Side-chain changes in a nanobody against an NTF2 family protein

The target was a nuclear transport factor 2 (NTF2) family protein from Erythrobacteraceae.

Target sequence: MRHSAIAILACTTLASAAPLGAQTQRDVVSEHNAAYSAGDFDAFMQTFADDAVVVVEGYEFRGRAAIAQSYAPNFGPGAPQARIQRAGRATGGGVVQRESYVYADGTEVCCTVTAIWVEGGEIVRVMVDTGQLGG

Starting nanobody, numbered sequentially along the chain: DVQLQESGGGLVQAGGSLRLSCAASGSTLREGTTGWWRQAPGKEREFVARIFRGILTELADSVKGRFTISIDSAENTLALQMNRLKPEDTAVYYCFAREGGEYWGQGTQVTVSS

All structures and outcomes described here were computed, and none was confirmed by experiment.

The first candidate carried Ile55Val/Glu58Asp in CDR2, and the modelled interface deteriorated sharply. In the starting binder, Ile55 lay against the target's Tyr101 and Thr112, while Glu58 hydrogen-bonded to target Tyr59 and rested against that ring and Phe61. Each substitution removed one carbon, but the candidate could not be placed reliably on the target, so neither could be singled out. The starting design remained the running best.

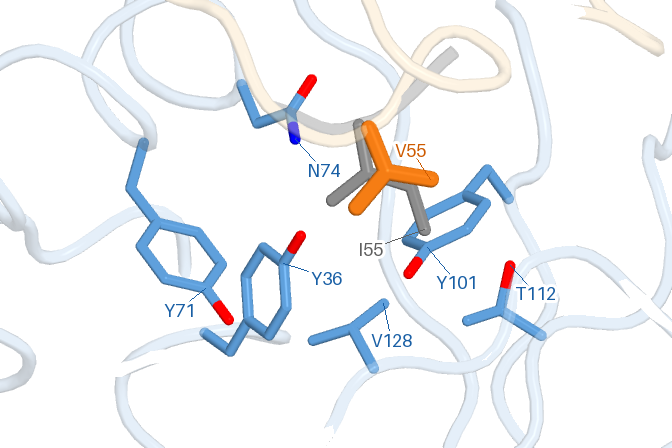
Ile55Val, with the old side chain in gray, the new one in orange and target residues including Tyr71, Tyr101 and Thr112 in blue. Only one of the repeated predictions is pictured each time, with dashes for its possible hydrogen bonds; the text follows the consensus of the predictions, so the two can differ.

Arg50Lys/Thr57Val, also in CDR2, was strongly disfavored by the calculation. The binder's Arg50 had only grazed target Tyr59, whereas its Thr57 made a main-chain hydrogen bond with the backbone of target Ser70 and leaned on Pro73. Lysine preserves the charge and valine the shape, yet without the guanidinium and hydroxyl groups no dependable binding mode emerged.

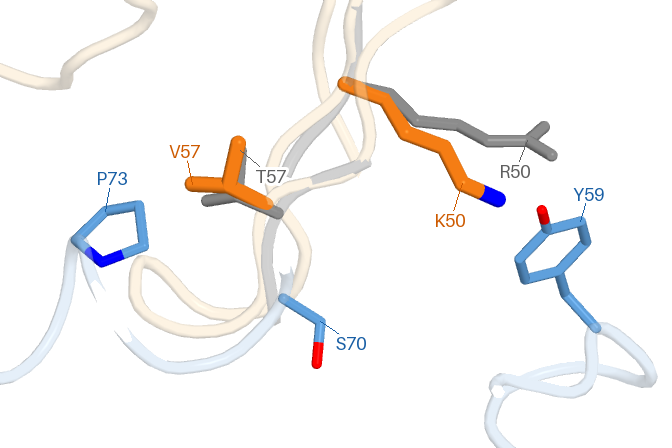
Arg50Lys/Thr57Val laid onto the earlier design's pose, with target Tyr59, Ser70 and Pro73.

With Arg50Ile alone, predicted affinity was far lower. Again the complex was too uncertain to read. The arginine's faint contact with target Tyr59 hardly accounted for such a loss, although a short, branched hydrocarbon would supply neither its reach nor its charge.

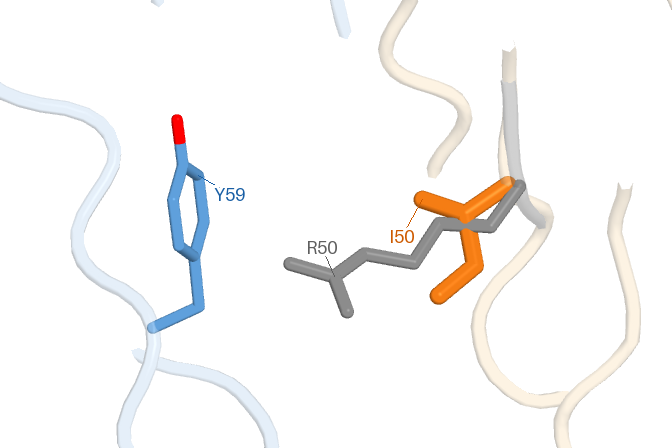
Arg50Ile laid onto the earlier design's pose, beside target Tyr59.

Thr33His, in CDR1, was predicted to be highly deleterious. The threonine had hydrogen-bonded to the target's Glu57, a loop residue that also formed a salt bridge with Arg98 of the binder's CDR3. Histidine can donate a hydrogen bond too, but its ring may have been too bulky here; the candidate found no convincing position on the target.

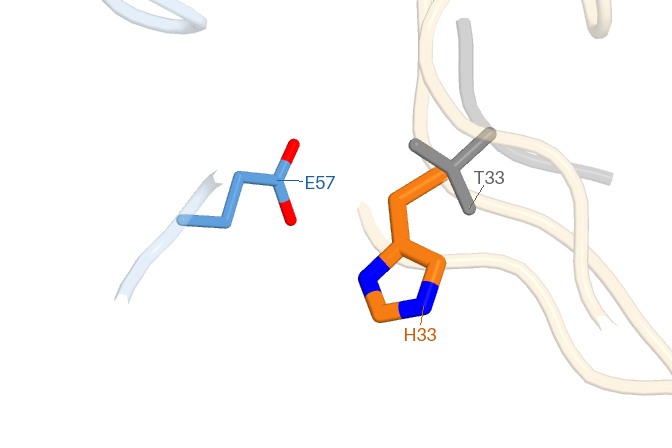
Thr33His beside target Glu57.

Next came Glu31Thr in CDR1, and the modelled interface improved. The glutamate had rested against target Val109, which the threonine only brushed. Since contact diminished, the benefit may have come from removing a carboxylate beside a hydrophobic side chain on an acidic target. This candidate became the running best.

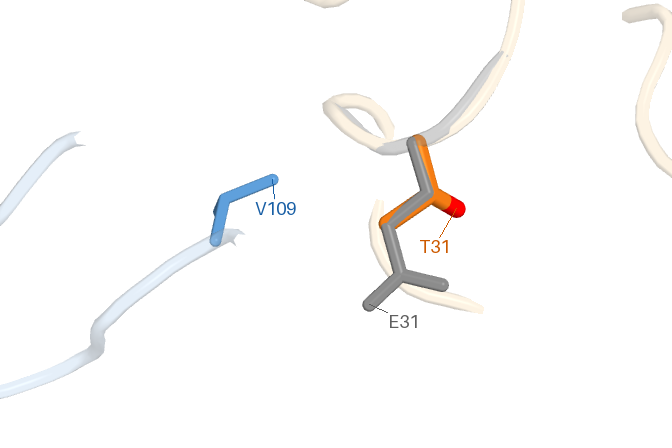
Glu31Thr beside target Val109.

Thr28Asn/Glu58Asp, spanning CDR1 and CDR2, was superior by the score, and both substitutions were carried forward. Binder position 28 had no persistent contact with the target before or after. The shorter Asp58 gave up the hydrogen bond and packing with target Tyr59 but stayed against Phe61. These contacts did not explain the gain, and neither substitution could claim it alone. They did show that Asp58, present in the first candidate too, could be accommodated.

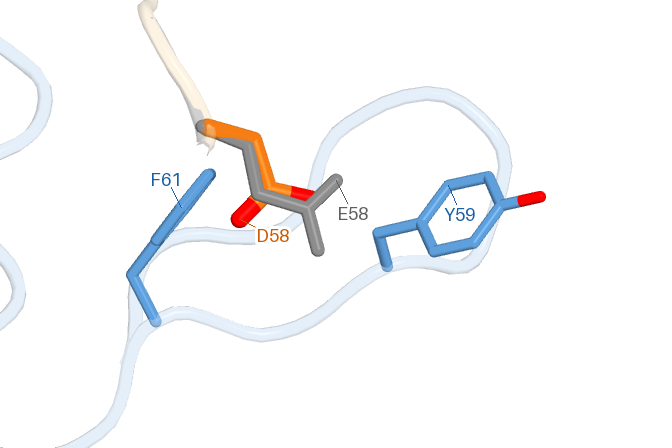
Glu58Asp with target Tyr59 and Phe61.

Thr31Val was predicted to be neutral, and the running best kept its threonine. Valine skimmed target Val109 just as threonine had, while a hydrogen bond from binder Arg53 to target Thr112 disappeared at no evident cost. The hydroxyl at position 31 thus seemed dispensable, consistent with the earlier gain having come from losing the glutamate.

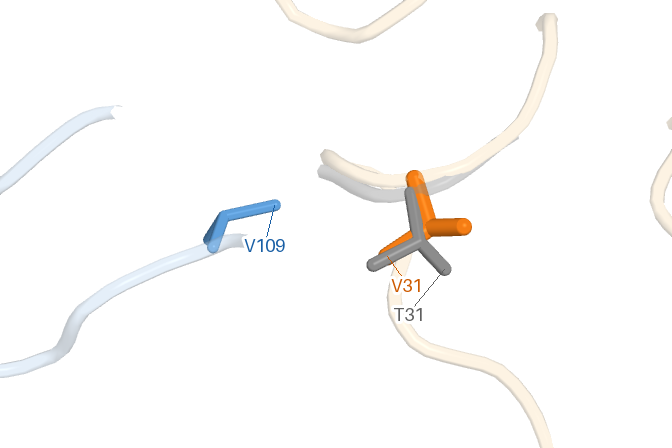
Thr31Val beside target Val109.

Gly54Arg, in CDR2, gave a much lower predicted affinity. The glycine sat in glancing contact with the target's Asn74 and Tyr103. Arginine added only a marginal approach to Gly78, and binder Leu56 lost its contact with target Val128. A large side chain probably disturbed the seating of the loop without finding a useful partner.

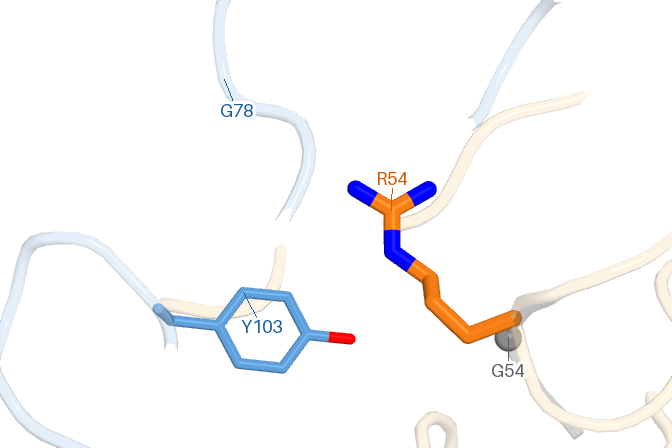
Gly54Arg with target Gly78 and Tyr103.

The calculation heavily disfavored Arg30Glu in CDR1. Arg30 had lain against the target's Tyr103 and Val109, and with glutamate no trustworthy complex was obtained. Arginine suits a tyrosine neighbor, offering both a flat cationic group and hydrogen-bond donors. Reversing the charge may also have introduced repulsion from the nearby target Asp105.

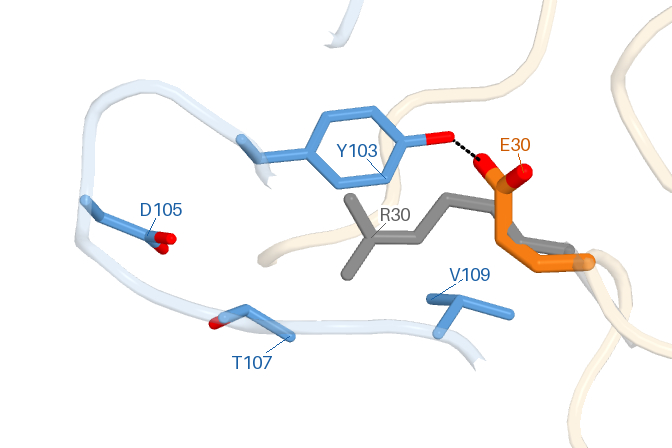
Arg30Glu with target Tyr103, Asp105, Thr107 and Val109.

Thr34Val/Leu56Pro, in CDR1 and CDR2 respectively, was far inferior by the score and left the binding mode unresolved. Binder Thr34 had no regular partner on the target, but Leu56 nestled among the target's Val56, Ser70, Tyr71 and Val128. Proline would withdraw much of that hydrophobic surface and constrain the backbone, making it the likelier cause, though the pair was not separated.

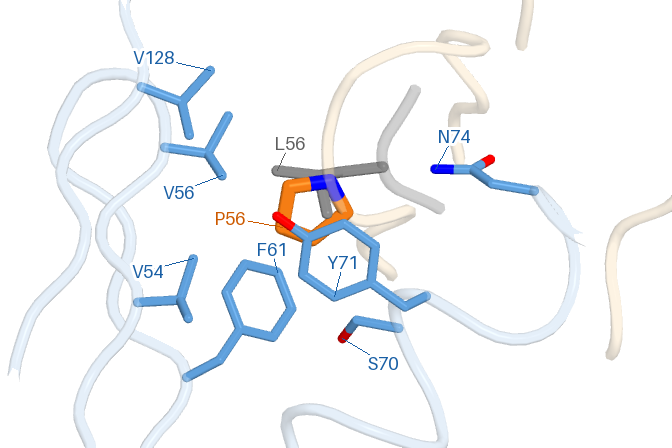
Leu56Pro with target residues including Val56, Ser70, Tyr71 and Val128.

With Arg30Ile/Arg98Met, in CDR1 and CDR3, the modelled interface deteriorated markedly. Ile30 still met target Tyr103 and Val109, but Met98 lost the salt bridge to target Glu57 and made no lasting contact in its place. A new backbone hydrogen bond from binder Ile55 to target Asn74 did not compensate. The broken ion pair was a plausible cause, although removing either positive charge could have mattered.

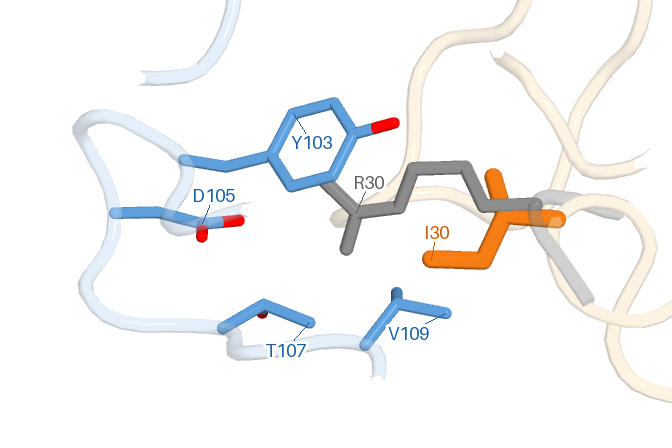
Arg30Ile with target Tyr103, Asp105, Thr107 and Val109.

Arg30Tyr/Gly54Ser was predicted to be strongly deleterious. Tyr30 kept the contact with target Val109 but exchanged Tyr103 for Thr107, and Ser54 now hydrogen-bonded to that same Tyr103. The binder's Arg53 moved its hydrogen bond from target Thr112 to the backbone of Thr130. The contacts gave no clear reason for the loss, which could have reflected the missing arginine, the missing glycine or both.

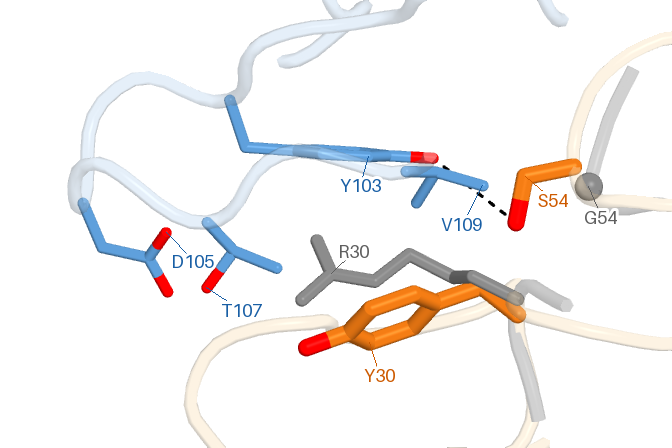
Arg30Tyr/Gly54Ser with target Tyr103, Asp105, Thr107 and Val109.

For Gly54Glu by itself, predicted affinity was far lower. The glutamate pressed against target Tyr103 and hydrogen-bonded to it. Binder Arg53 gained contact with target Val109 and a bond to the Thr130 backbone, and the main chain of binder Ile55 bonded to target Asn74. Despite these additions, binder Leu56 again parted from target Val128. With side chains of either charge faring badly, the loop probably depended on glycine's small size or conformational freedom.

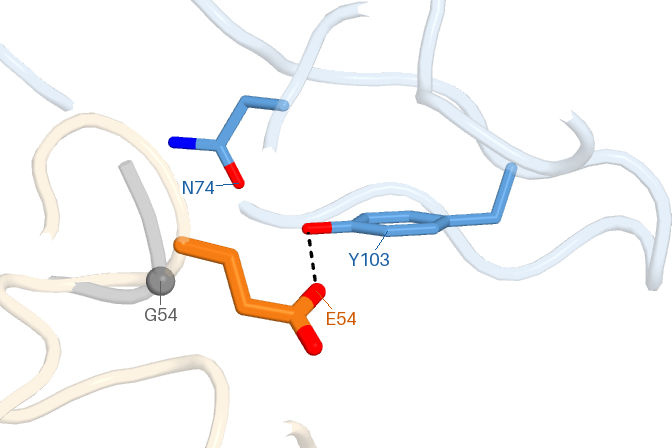
Gly54Glu with target Asn74 and Tyr103.

Ile55Leu left the modelled interface about as favorable as before and was not retained. In the running best, Ile55 touched the target's Tyr71, Tyr101 and Thr112, whereas leucine kept only Tyr101. Shedding that packing without penalty suggested that this side chain contributed less than its surroundings implied.

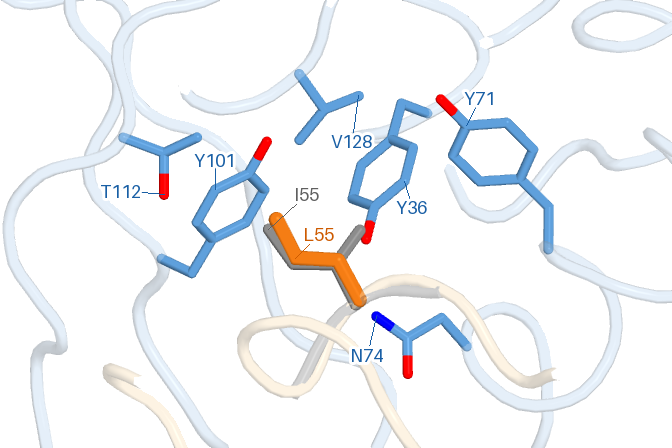
Ile55Leu with target residues including Tyr71, Tyr101 and Thr112.

Thr57Ile proved greatly inferior by the score. The main-chain hydrogen bond to target Ser70 and the contact with Pro73 both survived, while binder Ile55 gained a backbone bond to target Asn74 and slipped away from Thr112. These modest changes explained little. Both this candidate and the earlier one containing Val57 lacked the threonine hydroxyl, so a small polar side chain may have been important there.

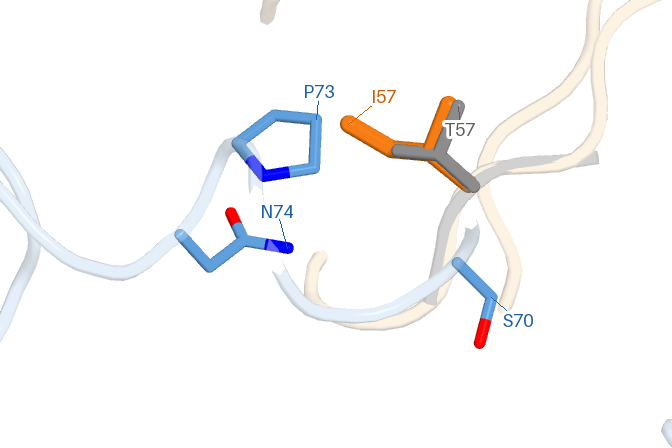
Thr57Ile with target Ser70, Pro73 and Asn74.

Ile55Gly was favored by the calculation and became the running best. The packing against target Tyr71, Tyr101 and Thr112 vanished, leaving the glycine lightly in touch with Ser70, Pro73 and Asn74. Binder Arg53 released target Thr112, settled against Val109 and gained hydrogen bonds to the backbones of Cys110 and Thr130, while binder Leu56 lost the target's Val56 and Val128. A second consecutive glycine may have let CDR2 adopt a better-fitting conformation, a freedom that valine and leucine would not offer. Some of the new Arg53 contacts had also appeared in disfavored candidates, so they were unlikely to be the whole explanation.

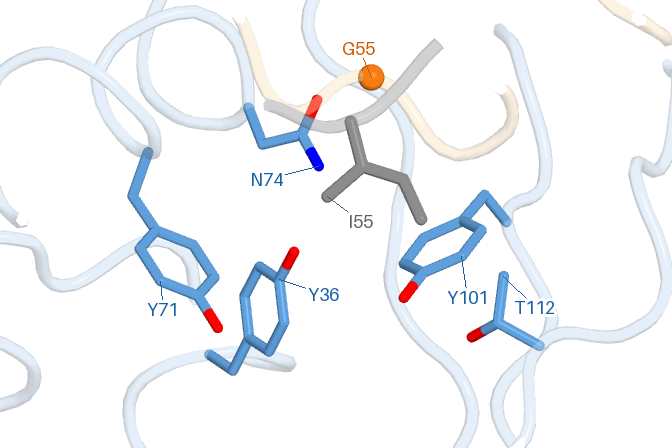
Ile55Gly with target residues including Tyr71, Asn74, Tyr101 and Thr112.

Under Arg30Tyr/Leu56Gly the modelled interface deteriorated severely, and the nanobody shifted on the target. Arg30 had by now been hydrogen-bonding to target Tyr103 as well as lying against it, and Leu56 had rested on target Tyr71. Afterwards Tyr30 merely grazed the target's Pro73 and Pro77, and Gly56 its Tyr59. Binder Arg50 also lost its hold on target Tyr59, and binder Phe52 its contact with target Phe61. Removing anchors from both loops probably let the binder slide, but their shares could not be distinguished.

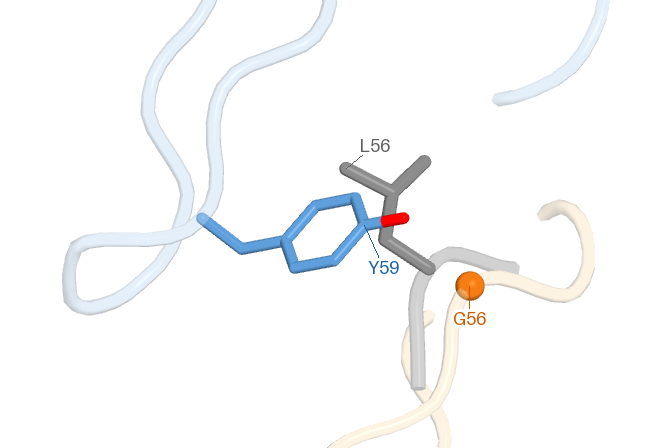
Leu56Gly beside target Tyr59, with the old binder laid onto the new pose.

Arg50Lys, this time on its own, was predicted to be very deleterious. In the running best, Arg50 lay against target Tyr59 and hydrogen-bonded to it, whereas lysine maintained no contact with the target. Together with the isoleucine result, this suggested that the position needed arginine's reach and flat guanidinium group, and that positive charge alone was insufficient.

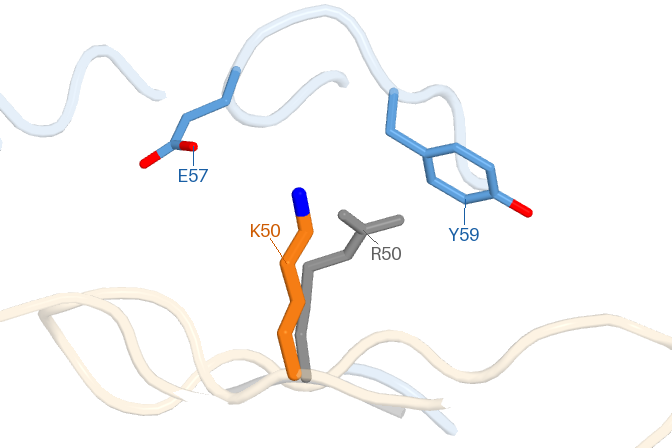
Arg50Lys with target Glu57 and Tyr59.

The best design overall was therefore the one carrying Thr28Asn/Glu31Thr/Ile55Gly/Glu58Asp. Its interface was modelled with confidence, and its predicted affinity was far higher than that of the starting nanobody.

Final sequence: DVQLQESGGGLVQAGGSLRLSCAASGSNLRTGTTGWWRQAPGKEREFVARIFRGGLTDLADSVKGRFTISIDSAENTLALQMNRLKPEDTAVYYCFAREGGEYWGQGTQVTVSS

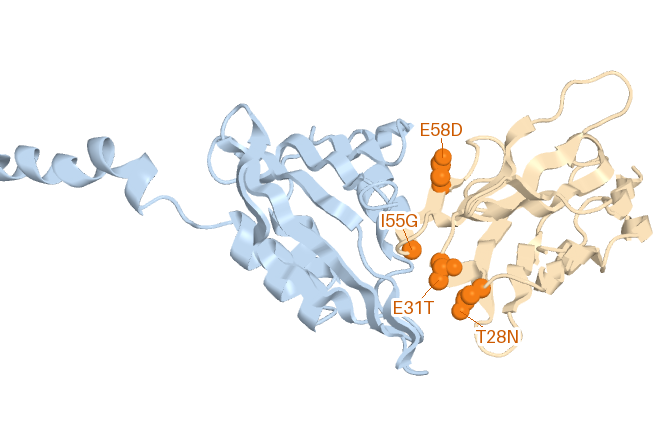
The whole final complex, with the target in pale blue, the binder in pale orange and the side chains that differ from the start as orange spheres.

Against this target, the predictions favored an interface carried mainly by CDR2, with arginines and aromatic packing at specific sites. Binder Arg50 engaged target Tyr59, binder Arg30 engaged target Tyr103, and the binder's Arg98 and small, hydroxyl-bearing Thr33 together held target Glu57. Two binder residues were never varied but made extensive contacts: Phe52 covered the target's Val56, Glu57, Tyr59 and Phe61, and Arg53 bonded to the target backbone at Cys110, Cys111 and Thr130. Further along CDR2, the hydrophobic Leu56 met target Tyr71, Thr57 paired with the target's Ser70 backbone beside Pro73, and Asp58 rested against target Phe61.

Elsewhere on the binder the predictions favored less bulk: glycine at 54, whose backbone bonded to target Asn74 in the final design, glycine at 55, and a small uncharged residue at 31. They disfavored adding a side chain at 54, histidine at 33, a purely hydrophobic residue at 57, and replacing the arginine at 30 or 50, even with lysine in the case of 50. Losing Leu56 or Arg98 also looked costly, although each was changed only alongside another substitution.